Biochemist: The target is the tRNA threonylcarbamoyladenosine biosynthesis protein TsaE from a Rhodospirillaceae bacterium, and the binder is a 63-residue minibinder.
Target sequence: MCGGVPFLSLAVPDLAAVAALGRALWQEMMPGTVVALRGTLGAGKTALARAVIRAMPGAAEEDVPSPTFTLVQTYDMPAGGTLWHFDLYRLTTPEDALELGMEEAFAEGVSLIEWPERLGPWLPFDRIDITLIPTGPQEMRQAEVRGHGRWIAHLDSIARAMVAEKIAVNKKDDQQA
Starting binder sequence: NKIEKILRKYLIFPLILLENMEHLAESDEDEEKKKKKFKIYIKFSKKLIKRAIEEIEEELKKQ

The predicted pose of the binder on its target:
């Protein structure tokens, strides 16, 4: 089996699994990281953003609301630099992203982006995509993790971190993009 | 340095857009869809470069 774009399929049945995914993602973050958080309204995008932010040393109790009206909220990272949490649901045109400081976020920060579709052509190719998919009653979810560009190589590290947290991981691929 | 900040503000996106264009050119996407996306990438890159020039010129007037 070959030729497709690899991705991880993860069982995310509860908040502990969301927290584990947050820790696994935090381990991979470096200046310029872009994480696109996809899913329908209520799929858990903000809960995952919160889990990533709370995985930062010293931030375990951070209250992380979605920045629905301001579109952006920032957090200081312990090693320096800024983590940017975007909720772009209300973004009217991609050009308005300049007013949010998104160019700075993409250049030097770490970006967690809810509703990344609102950026259209401005979403960097070199990114991590996470899609949260409701799979049953009681808000159970599956997460699909895709790396684009340099981030394809990071999928194995994320998978190992999730296995270490005792989360079921299935490695799959997308046939022909 | 204010000029460095202006350059970063307006030129990071054109670099991202150029990388996106490179990947689009090599993709299997429909040719008509590719053309529409290329036009968007070019339009935004021009707009951002023009804004960078305007802001640099304004900053230089202060000196």
């Amino acid at each position: 089996m070959c030729g497709g774009v690899p991705f991880l399929s993860l069982a995310v049945p509860d908040l502990a699994a969301v927290a584990a995914l947050g820790r696994a993602l935090w381990q991979e973050m470096m200046p310029g990281t872009v994480v696109a958080l996809r899913g329908t309204l209520g799929a858990g995008k903000t809960a995952l953003a919160r889990a990533v932010i709370r995985a930062m040393p010293g931030a375990a109790e951070e209250d992380v609301p979605s920045p629905t009206f301001t579109l952006v909220q920032t957090y200081d990272m312990p090693a320096g630099g800024t983590l940017w949490h975007f909720d772009l649901y209300r973004l009217t045109t991609p050009e308005d992203a300049l007013e949010l400081g998104m160019e700075e976020a993409f250049a030097e920060g770490v970006s967690l982006i809810e509703w990344p579709e609102r950026l259209g052509p401005w979403l960097p190719f070199d990114r991590i995509d996470i899609t949260l998919i409701p799979t049953g009653p009681q808000e159970m979810r599956q997460a699909e993790v895709r790396g684009h560009g340099r981030w394809i190589a990071h999928l194995d590290s994320i998978a190992r971190a999730m296995v270490a947290e005792k989360i079921a991981v299935n490695k799959k691929d997308d046939q022909q993009a | 340095n204010k000029i460095e900040k202006i350059l970063r503000k307006y030129l990071i996106f054109p670099l991202i857009l150029l990388e996106n264009m490179e990947h689009l050119a090599e993709s299997d996407e429909d040719e008509e869809k590719k053309k529409k996306k290329f036009k968007i990438y070019i339009k935004f890159s021009k707009k951002l470069i023009k804004r960078a020039i305007e802001e640099i010129e304004e900053e230089l007037k202060k000196q």

Structural biologist: Everything we say about effects rests on computer-predicted structures and on scores computed at their binding interface, not on measurements.

Biochemist: The first edit is R8N. Arg8 lies early in the binder's helix 1, where it packs against the target's Glu108 and forms a salt bridge with it. Does R8N leave the predicted affinity of the binder intact?

Structural biologist: No, the predicted affinity drops, and the starting design remains the incumbent. The model gives no reliable placement for Asn8, so its new contacts can't be read. A likely reason is charge: asparagine is neutral and can't replace arginine's salt bridge to an acidic residue.

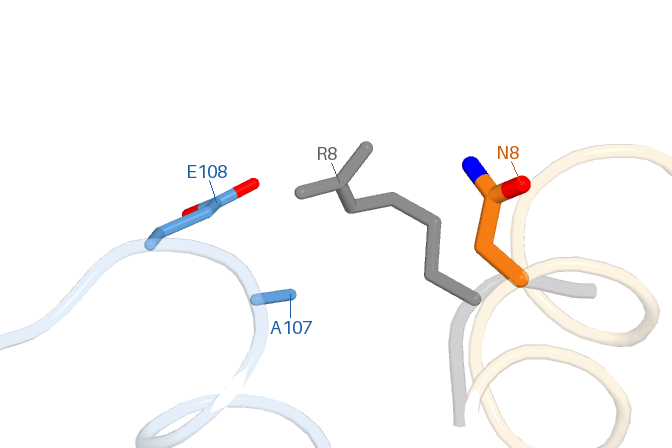
Close-up of R8N, with the old side chain in gray, the new one in orange and the target's Ala107 and Glu108 in blue. Each close-up shows one of several predicted models, with close polar atoms joined by dashes; some don't hold up in repeat predictions, and the text doesn't count them.

Biochemist: The next step makes two edits together, R8Y and I12E. Arg8 has the contacts we just described, and Ile12, one turn further along helix 1, packs on the target's Ala107. Say what the pair does to the modelled interaction with the target.

Structural biologist: It loosens the interaction, so the incumbent stays. Again neither new side chain is placed reliably. Tyrosine lacks arginine's positive charge, and glutamate brings a negative one towards a surface that already holds Glu103 and Glu108, so charge probably counts against the pair. The two edits came together, so the loss can't be divided between them.

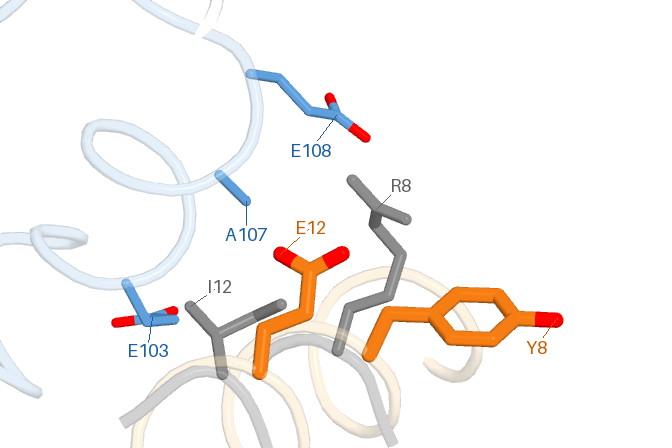
Close-up of R8Y and I12E, laid onto the earlier design's pose, with the target's Glu103, Ala107 and Glu108.

Biochemist: Now E19D. Glu19 is in the second half of helix 1, close to the target's Asp126, which carries the same negative charge. Would you tell me whether the E19D variant is predicted to bind more tightly or more loosely than the incumbent?

Structural biologist: Neither; it is expected to bind about as well, and the incumbent is unchanged. Asp19 still sits near Asp126. The edit shortens the side chain but keeps its charge, so the unfavorable pairing presumably remains.

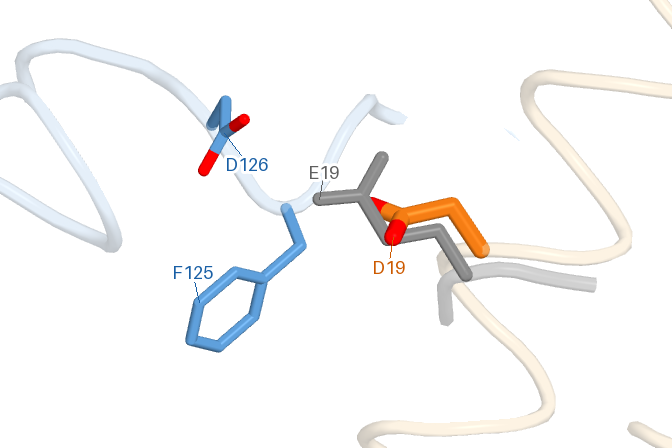
Close-up of E19D, with the target's Phe125 and Asp126.

Biochemist: Same position, different chemistry: E19N, again replacing the glutamate that sits near the target's Asp126. Is it likely to be harmful to binding?

Structural biologist: No, it is likely beneficial by prediction, and the E19N design becomes the incumbent. Asn19 makes only slight contact with the target's Phe125 and Asp126. Elsewhere, the binder's Asn20 now packs on Pro124, and the side chain of its Tyr41 hydrogen-bonds to the backbone of Pro121. Since E19D kept the charge and changed little, the gain here plausibly comes from removing it.

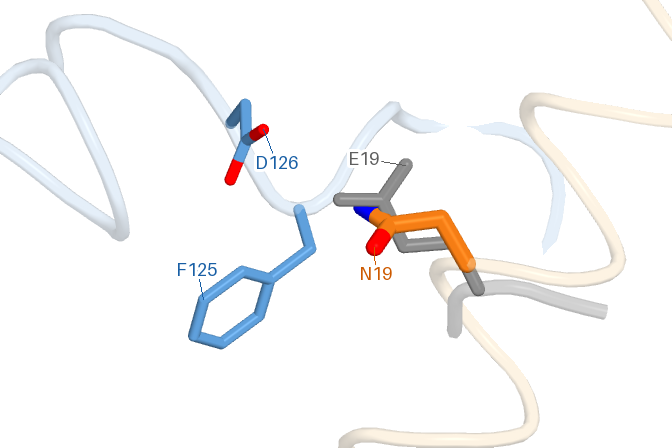
Close-up of E19N, with the target's Phe125 and Asp126.

Biochemist: On to helix 2 and Y41H. Tyr41 packs on the target's Pro121 and hydrogen-bonds to that residue's backbone. Compared with the incumbent, has the Y41H version improved predicted binding?

Structural biologist: Yes, predicted binding improves, and Y41H is carried forward. His41 still packs on Pro121 but no longer makes the hydrogen bond. Around it, the binder's Ile12 gains contact with Glu103, and Leu17 and Phe44 gain contact with Pro121, while Asn20 loses Pro124. The direct contacts don't explain why losing a hydrogen bond should help; all they show is that the hydroxyl isn't essential in the model.

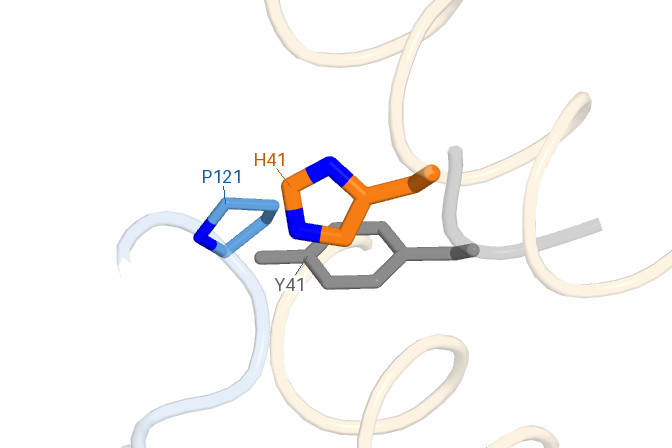
Close-up of Y41H, with the target's Pro121.

Biochemist: F44A is next, one turn along helix 2. Phe44 packs on the target's Glu95, Pro121 and Trp122. Is predicted binding preserved, improved or reduced?

Structural biologist: Improved, so F44A joins the incumbent. Ala44 keeps only the contact with Trp122. Fewer contacts with a better outcome is not something the contact list accounts for. Perhaps a large ring is simply more bulk than this spot needs.

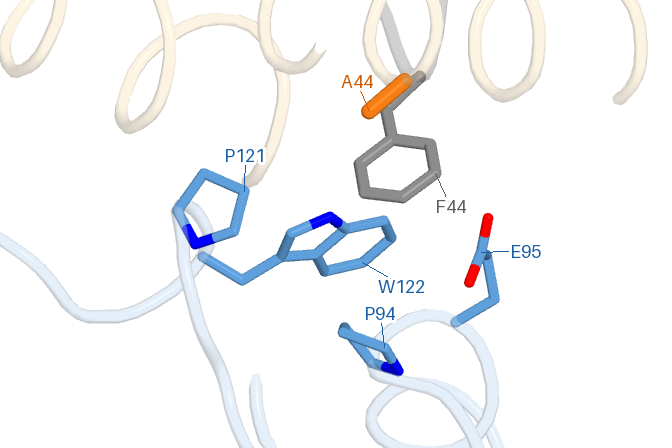
Close-up of F44A, with the target's Pro94, Glu95, Pro121 and Trp122.

Biochemist: Back to helix 1 for K9M. In the incumbent, Lys9 only lightly contacts the target's Leu98 and Glu103. Does K9M leave the predicted affinity intact?

Structural biologist: No, the predicted affinity drops a long way, and the incumbent stands. Met9 actually packs more fully on Leu98 and Glu103, and the binder's Lys47 gains contact with Glu95, while Phe13 loses Ala97. More contact clearly isn't enough. The likely cost is the lost positive charge beside an acidic glutamate.

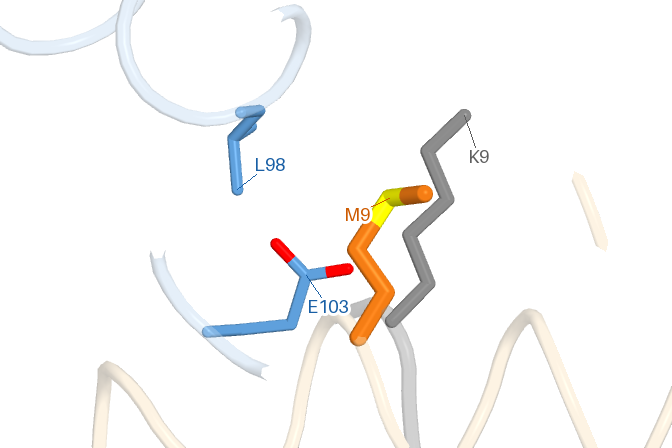
Close-up of K9M, with the target's Leu98 and Glu103.

Biochemist: Then H23M. His23, towards the end of helix 1, packs on the target's Phe125. What does this edit do to the modelled interaction?

Structural biologist: It loosens it, and the incumbent is retained. Met23 still packs on Phe125, though the binder's Phe13 loses Ala97. One possible reason is that methionine has no aromatic ring to set against the phenylalanine, but the contacts alone don't settle it.

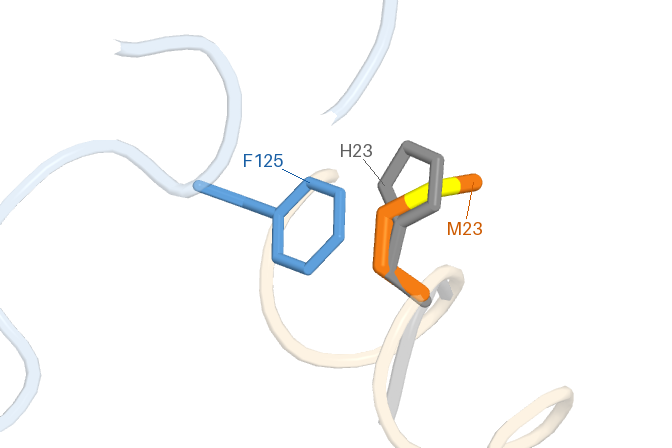
Close-up of H23M, with the target's Phe125.

Biochemist: Position 44 again, with A44V. Ala44 packs on the target's Trp122. Is the valine variant predicted to bind more tightly or more loosely than the incumbent?

Structural biologist: Neither; the two come out about level, and the incumbent keeps its alanine. Val44 also packs on Trp122. The binder's Arg51 gains a salt bridge with Glu95, while Leu17 loses Trp122. Valine is only a little larger than alanine, which may be why the site tolerates it.

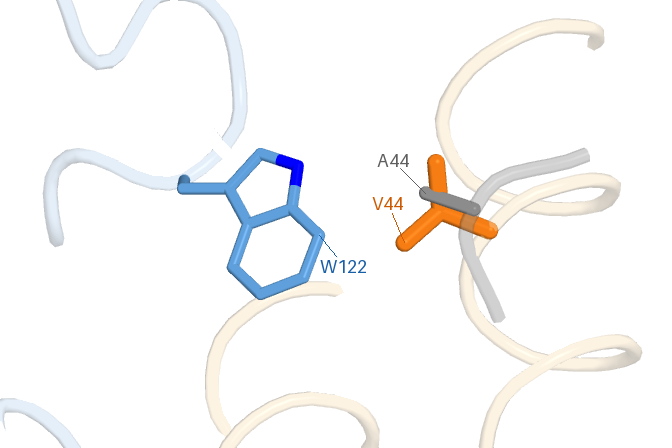
Close-up of A44V, with the target's Trp122.

Biochemist: Now N20S, in helix 1. The side chain of Asn20 hydrogen-bonds to the backbone of three target residues: Pro121, Leu123 and Phe125. Is this edit likely to be harmful?

Structural biologist: Yes, the prediction is strongly harmful, and the incumbent stays. Ser20 keeps only the hydrogen bond to the backbone of Phe125. Among the binder's other residues, Lys9 gains Leu98 and Lys47 gains Glu95, but Phe13 loses Ala97, and both Leu17 and Ala44 lose Trp122. Serine is smaller and has no amide group, so it probably can't satisfy the same stretch of loop.

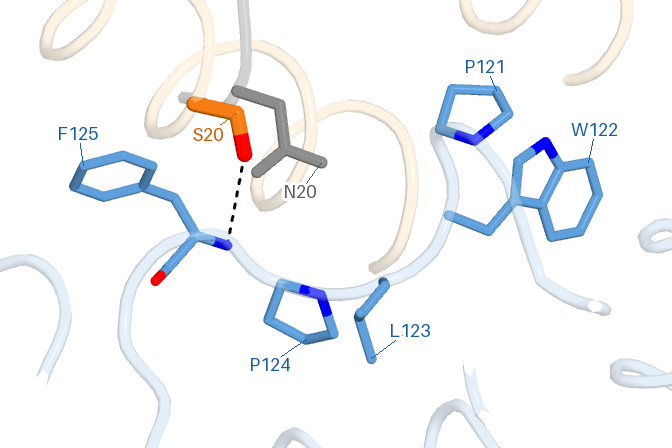
Close-up of N20S, with the target's Pro121, Trp122, Leu123, Pro124 and Phe125.

Biochemist: K9H returns to the lysine that lightly contacts the target's Leu98 and Glu103. Compared with the incumbent, does it improve predicted binding?

Structural biologist: No, predicted binding is on a par, so Lys9 remains. His9 packs on Leu98 and hydrogen-bonds to Glu103. Unlike methionine, histidine is polar and can interact with the acidic glutamate, which would fit the different result.

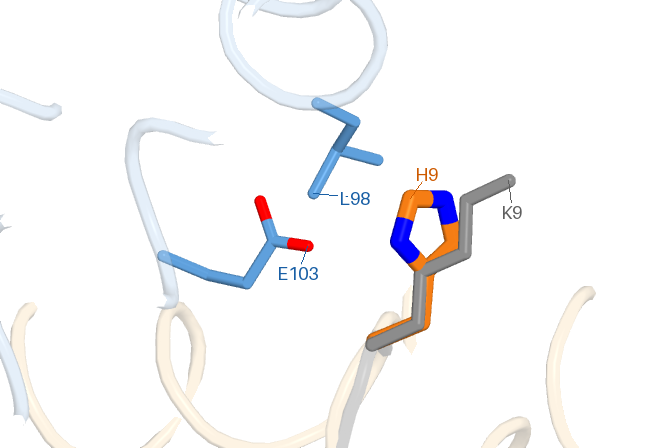
Close-up of K9H, with the target's Leu98 and Glu103.

Biochemist: Another edit at position 8: R8T. In the incumbent, Arg8 forms a salt bridge with the target's Glu108. Is predicted binding preserved, improved or reduced?

Structural biologist: Reduced, and the incumbent keeps its arginine. Thr8 has just a slight contact with Glu103, and the binder's Phe13 loses Ala97. As with asparagine, a short neutral side chain can't form the salt bridge, which is the likeliest reason.

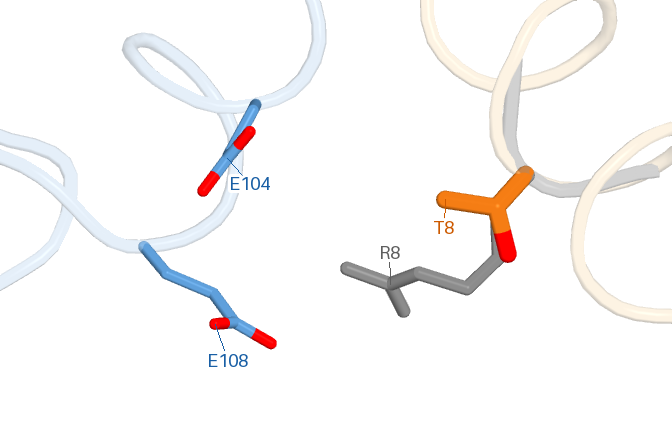
Close-up of R8T, with the target's Glu104 and Glu108.

Biochemist: L48F takes us to helix 2, where Leu48 packs on the target's Trp122. Does the predicted affinity survive intact?

Structural biologist: No, it drops steeply, and the incumbent is unchanged. Phe48 reaches more of the target, packing on Leu98, Glu103 and Trp122. But the binder's Ile12 loses Glu103, Phe13 loses Ala97 and Leu17 loses Trp122. The larger ring may be crowding out its neighbors' contacts.

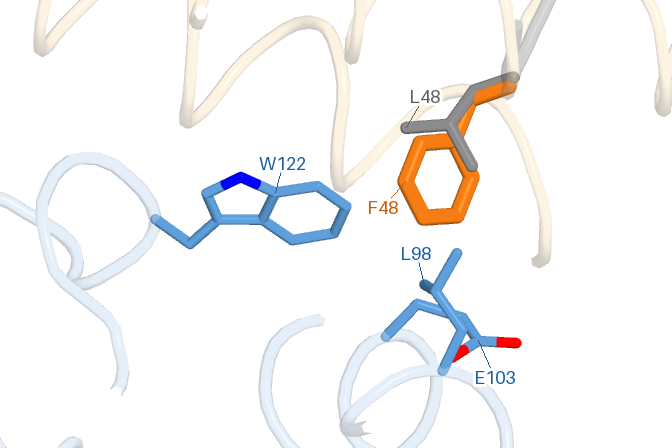
Close-up of L48F, with the old binder laid onto the new pose and the target's Leu98, Glu103 and Trp122.

Biochemist: The same leucine, packed on the target's Trp122, now becomes glutamate: L48E. What happens to the modelled interaction?

Structural biologist: It loosens, so Leu48 stays in the incumbent. Glu48 packs on Trp122 and hydrogen-bonds to it, but it also lies near Glu103, which has the same charge. The binder's Arg8 loses its salt bridge with Glu108, Tyr10 loses Leu98 and Phe13 loses Ala97. Repulsion between like charges is a reasonable explanation.

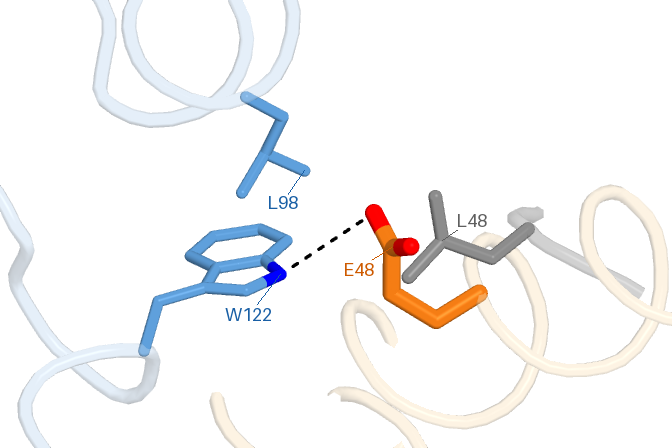
Close-up of L48E, with the target's Leu98 and Trp122.

Biochemist: And L48A, which trims that leucine on Trp122 down to a methyl group? Would it be predicted to bind more tightly or more loosely than the incumbent?

Structural biologist: More tightly, and L48A is carried forward. Ala48 still packs on Trp122. The binder's Lys9 gains Glu103, Ile12 gains Phe106 and Ala44 gains Pro121, while Tyr10 loses Leu98 and Phe13 loses Ala97. With phenylalanine faring badly here, small size looks like the advantage.

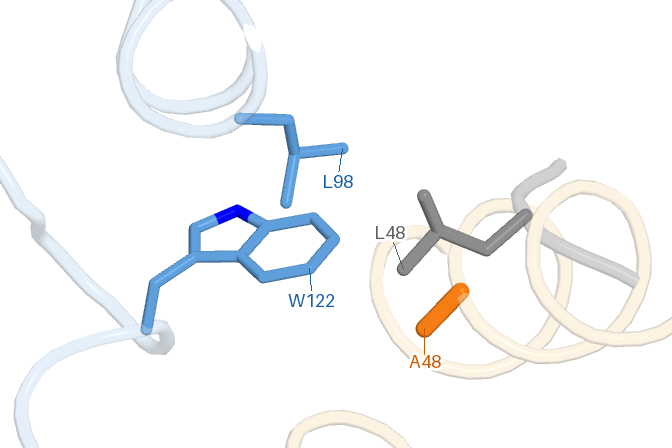
Close-up of L48A, with the target's Leu98 and Trp122.

Biochemist: The next step pairs P14A with K47T. Pro14, in the middle of helix 1, has no steady contact with the target. Lys47, in helix 2, packs on the target's Glu95 and forms a salt bridge with it. Is the pair likely to be harmful?

Structural biologist: No, it is likely beneficial by prediction, and both edits enter the incumbent. Ala14 still has no steady target contact, and Thr47 only grazes Glu95. The binder's Lys9 gains a salt bridge with Glu99 and a side-chain hydrogen bond to the backbone of Leu98, and Arg51 gains one to the backbone of Glu95. In exchange, Ile12 and Phe13 lose Phe106, and Arg51 loses its salt bridge with Glu103. Alanine suits a helix better than proline, which may contribute, but neither edit was tried alone, so the credit can't be assigned.

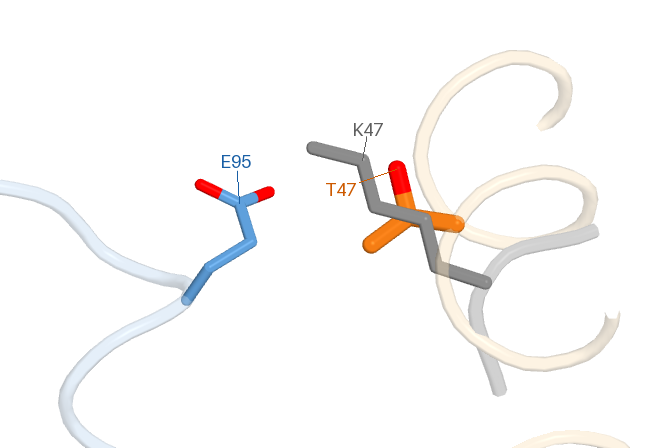
Close-up of K47T, with the target's Glu95.

Biochemist: That was the last step. Which design finishes best?

Structural biologist: This one, carrying E19N, Y41H, F44A, L48A, P14A and K47T. It is predicted to be far better than the start.
Final binder sequence: NKIEKILRKYLIFALILLNNMEHLAESDEDEEKKKKKFKIHIKASKTAIKRAIEEIEEELKKQ

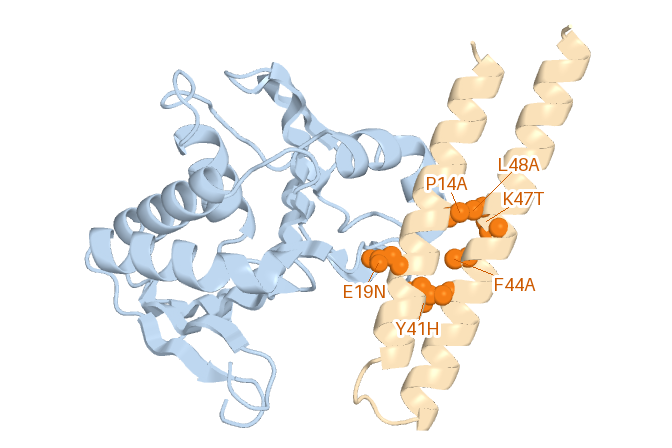
The whole final complex, with the target in pale blue, the binder in pale orange and the side chains that differ from the start as orange spheres.

Biochemist: So what does this target want from a binder?

Structural biologist: The predictions favor positive or polar side chains facing its acidic helices. Arginine at position 8 pairs with Glu108, and every replacement tried there lost, though tyrosine was tested only alongside I12E. Position 9 favors lysine or histidine near Glu99 and Glu103; greasy methionine does badly.

Biochemist: And the loop from Pro121 to Phe125?

Structural biologist: Asn20 looks central, because its side chain hydrogen-bonds to the backbone at Pro121, Leu123 and Phe125, and serine is a poor substitute. Next to it, neutral asparagine is favored at position 19, where it hydrogen-bonds to Asp126 in the final model. At position 23, histidine is preferred to methionine against Phe125.

Biochemist: What about helix 2?

Structural biologist: It favors modest side chains. Histidine beats tyrosine at position 41, by Pro121. Alanine beats phenylalanine at position 44, with valine about equal. At position 48, on Trp122, alanine beats leucine, while phenylalanine and glutamate both fall behind leucine. Threonine at 47 and alanine at 14 are favored only as a pair.

Biochemist: Which positions remain open?

Structural biologist: Phe13, Ile16 and Leu17 supply greasy contacts with Leu98, Met102, Phe106, Pro121, Pro124 and Trp122, but none was varied, so their importance is only inferred. The binder's Glu55 still sits near Glu99 with the same charge and is also untested.

Biochemist: And what should a designer avoid?

Structural biologist: The predictions disfavor adding negative charge near the target's glutamates and Asp126, giving up the polar groups at positions 8, 9 and 20, and adding bulk on helix 2 just to gain contacts. K9M and L48F both touched more of the target at the edited site, and both were predicted to be far worse.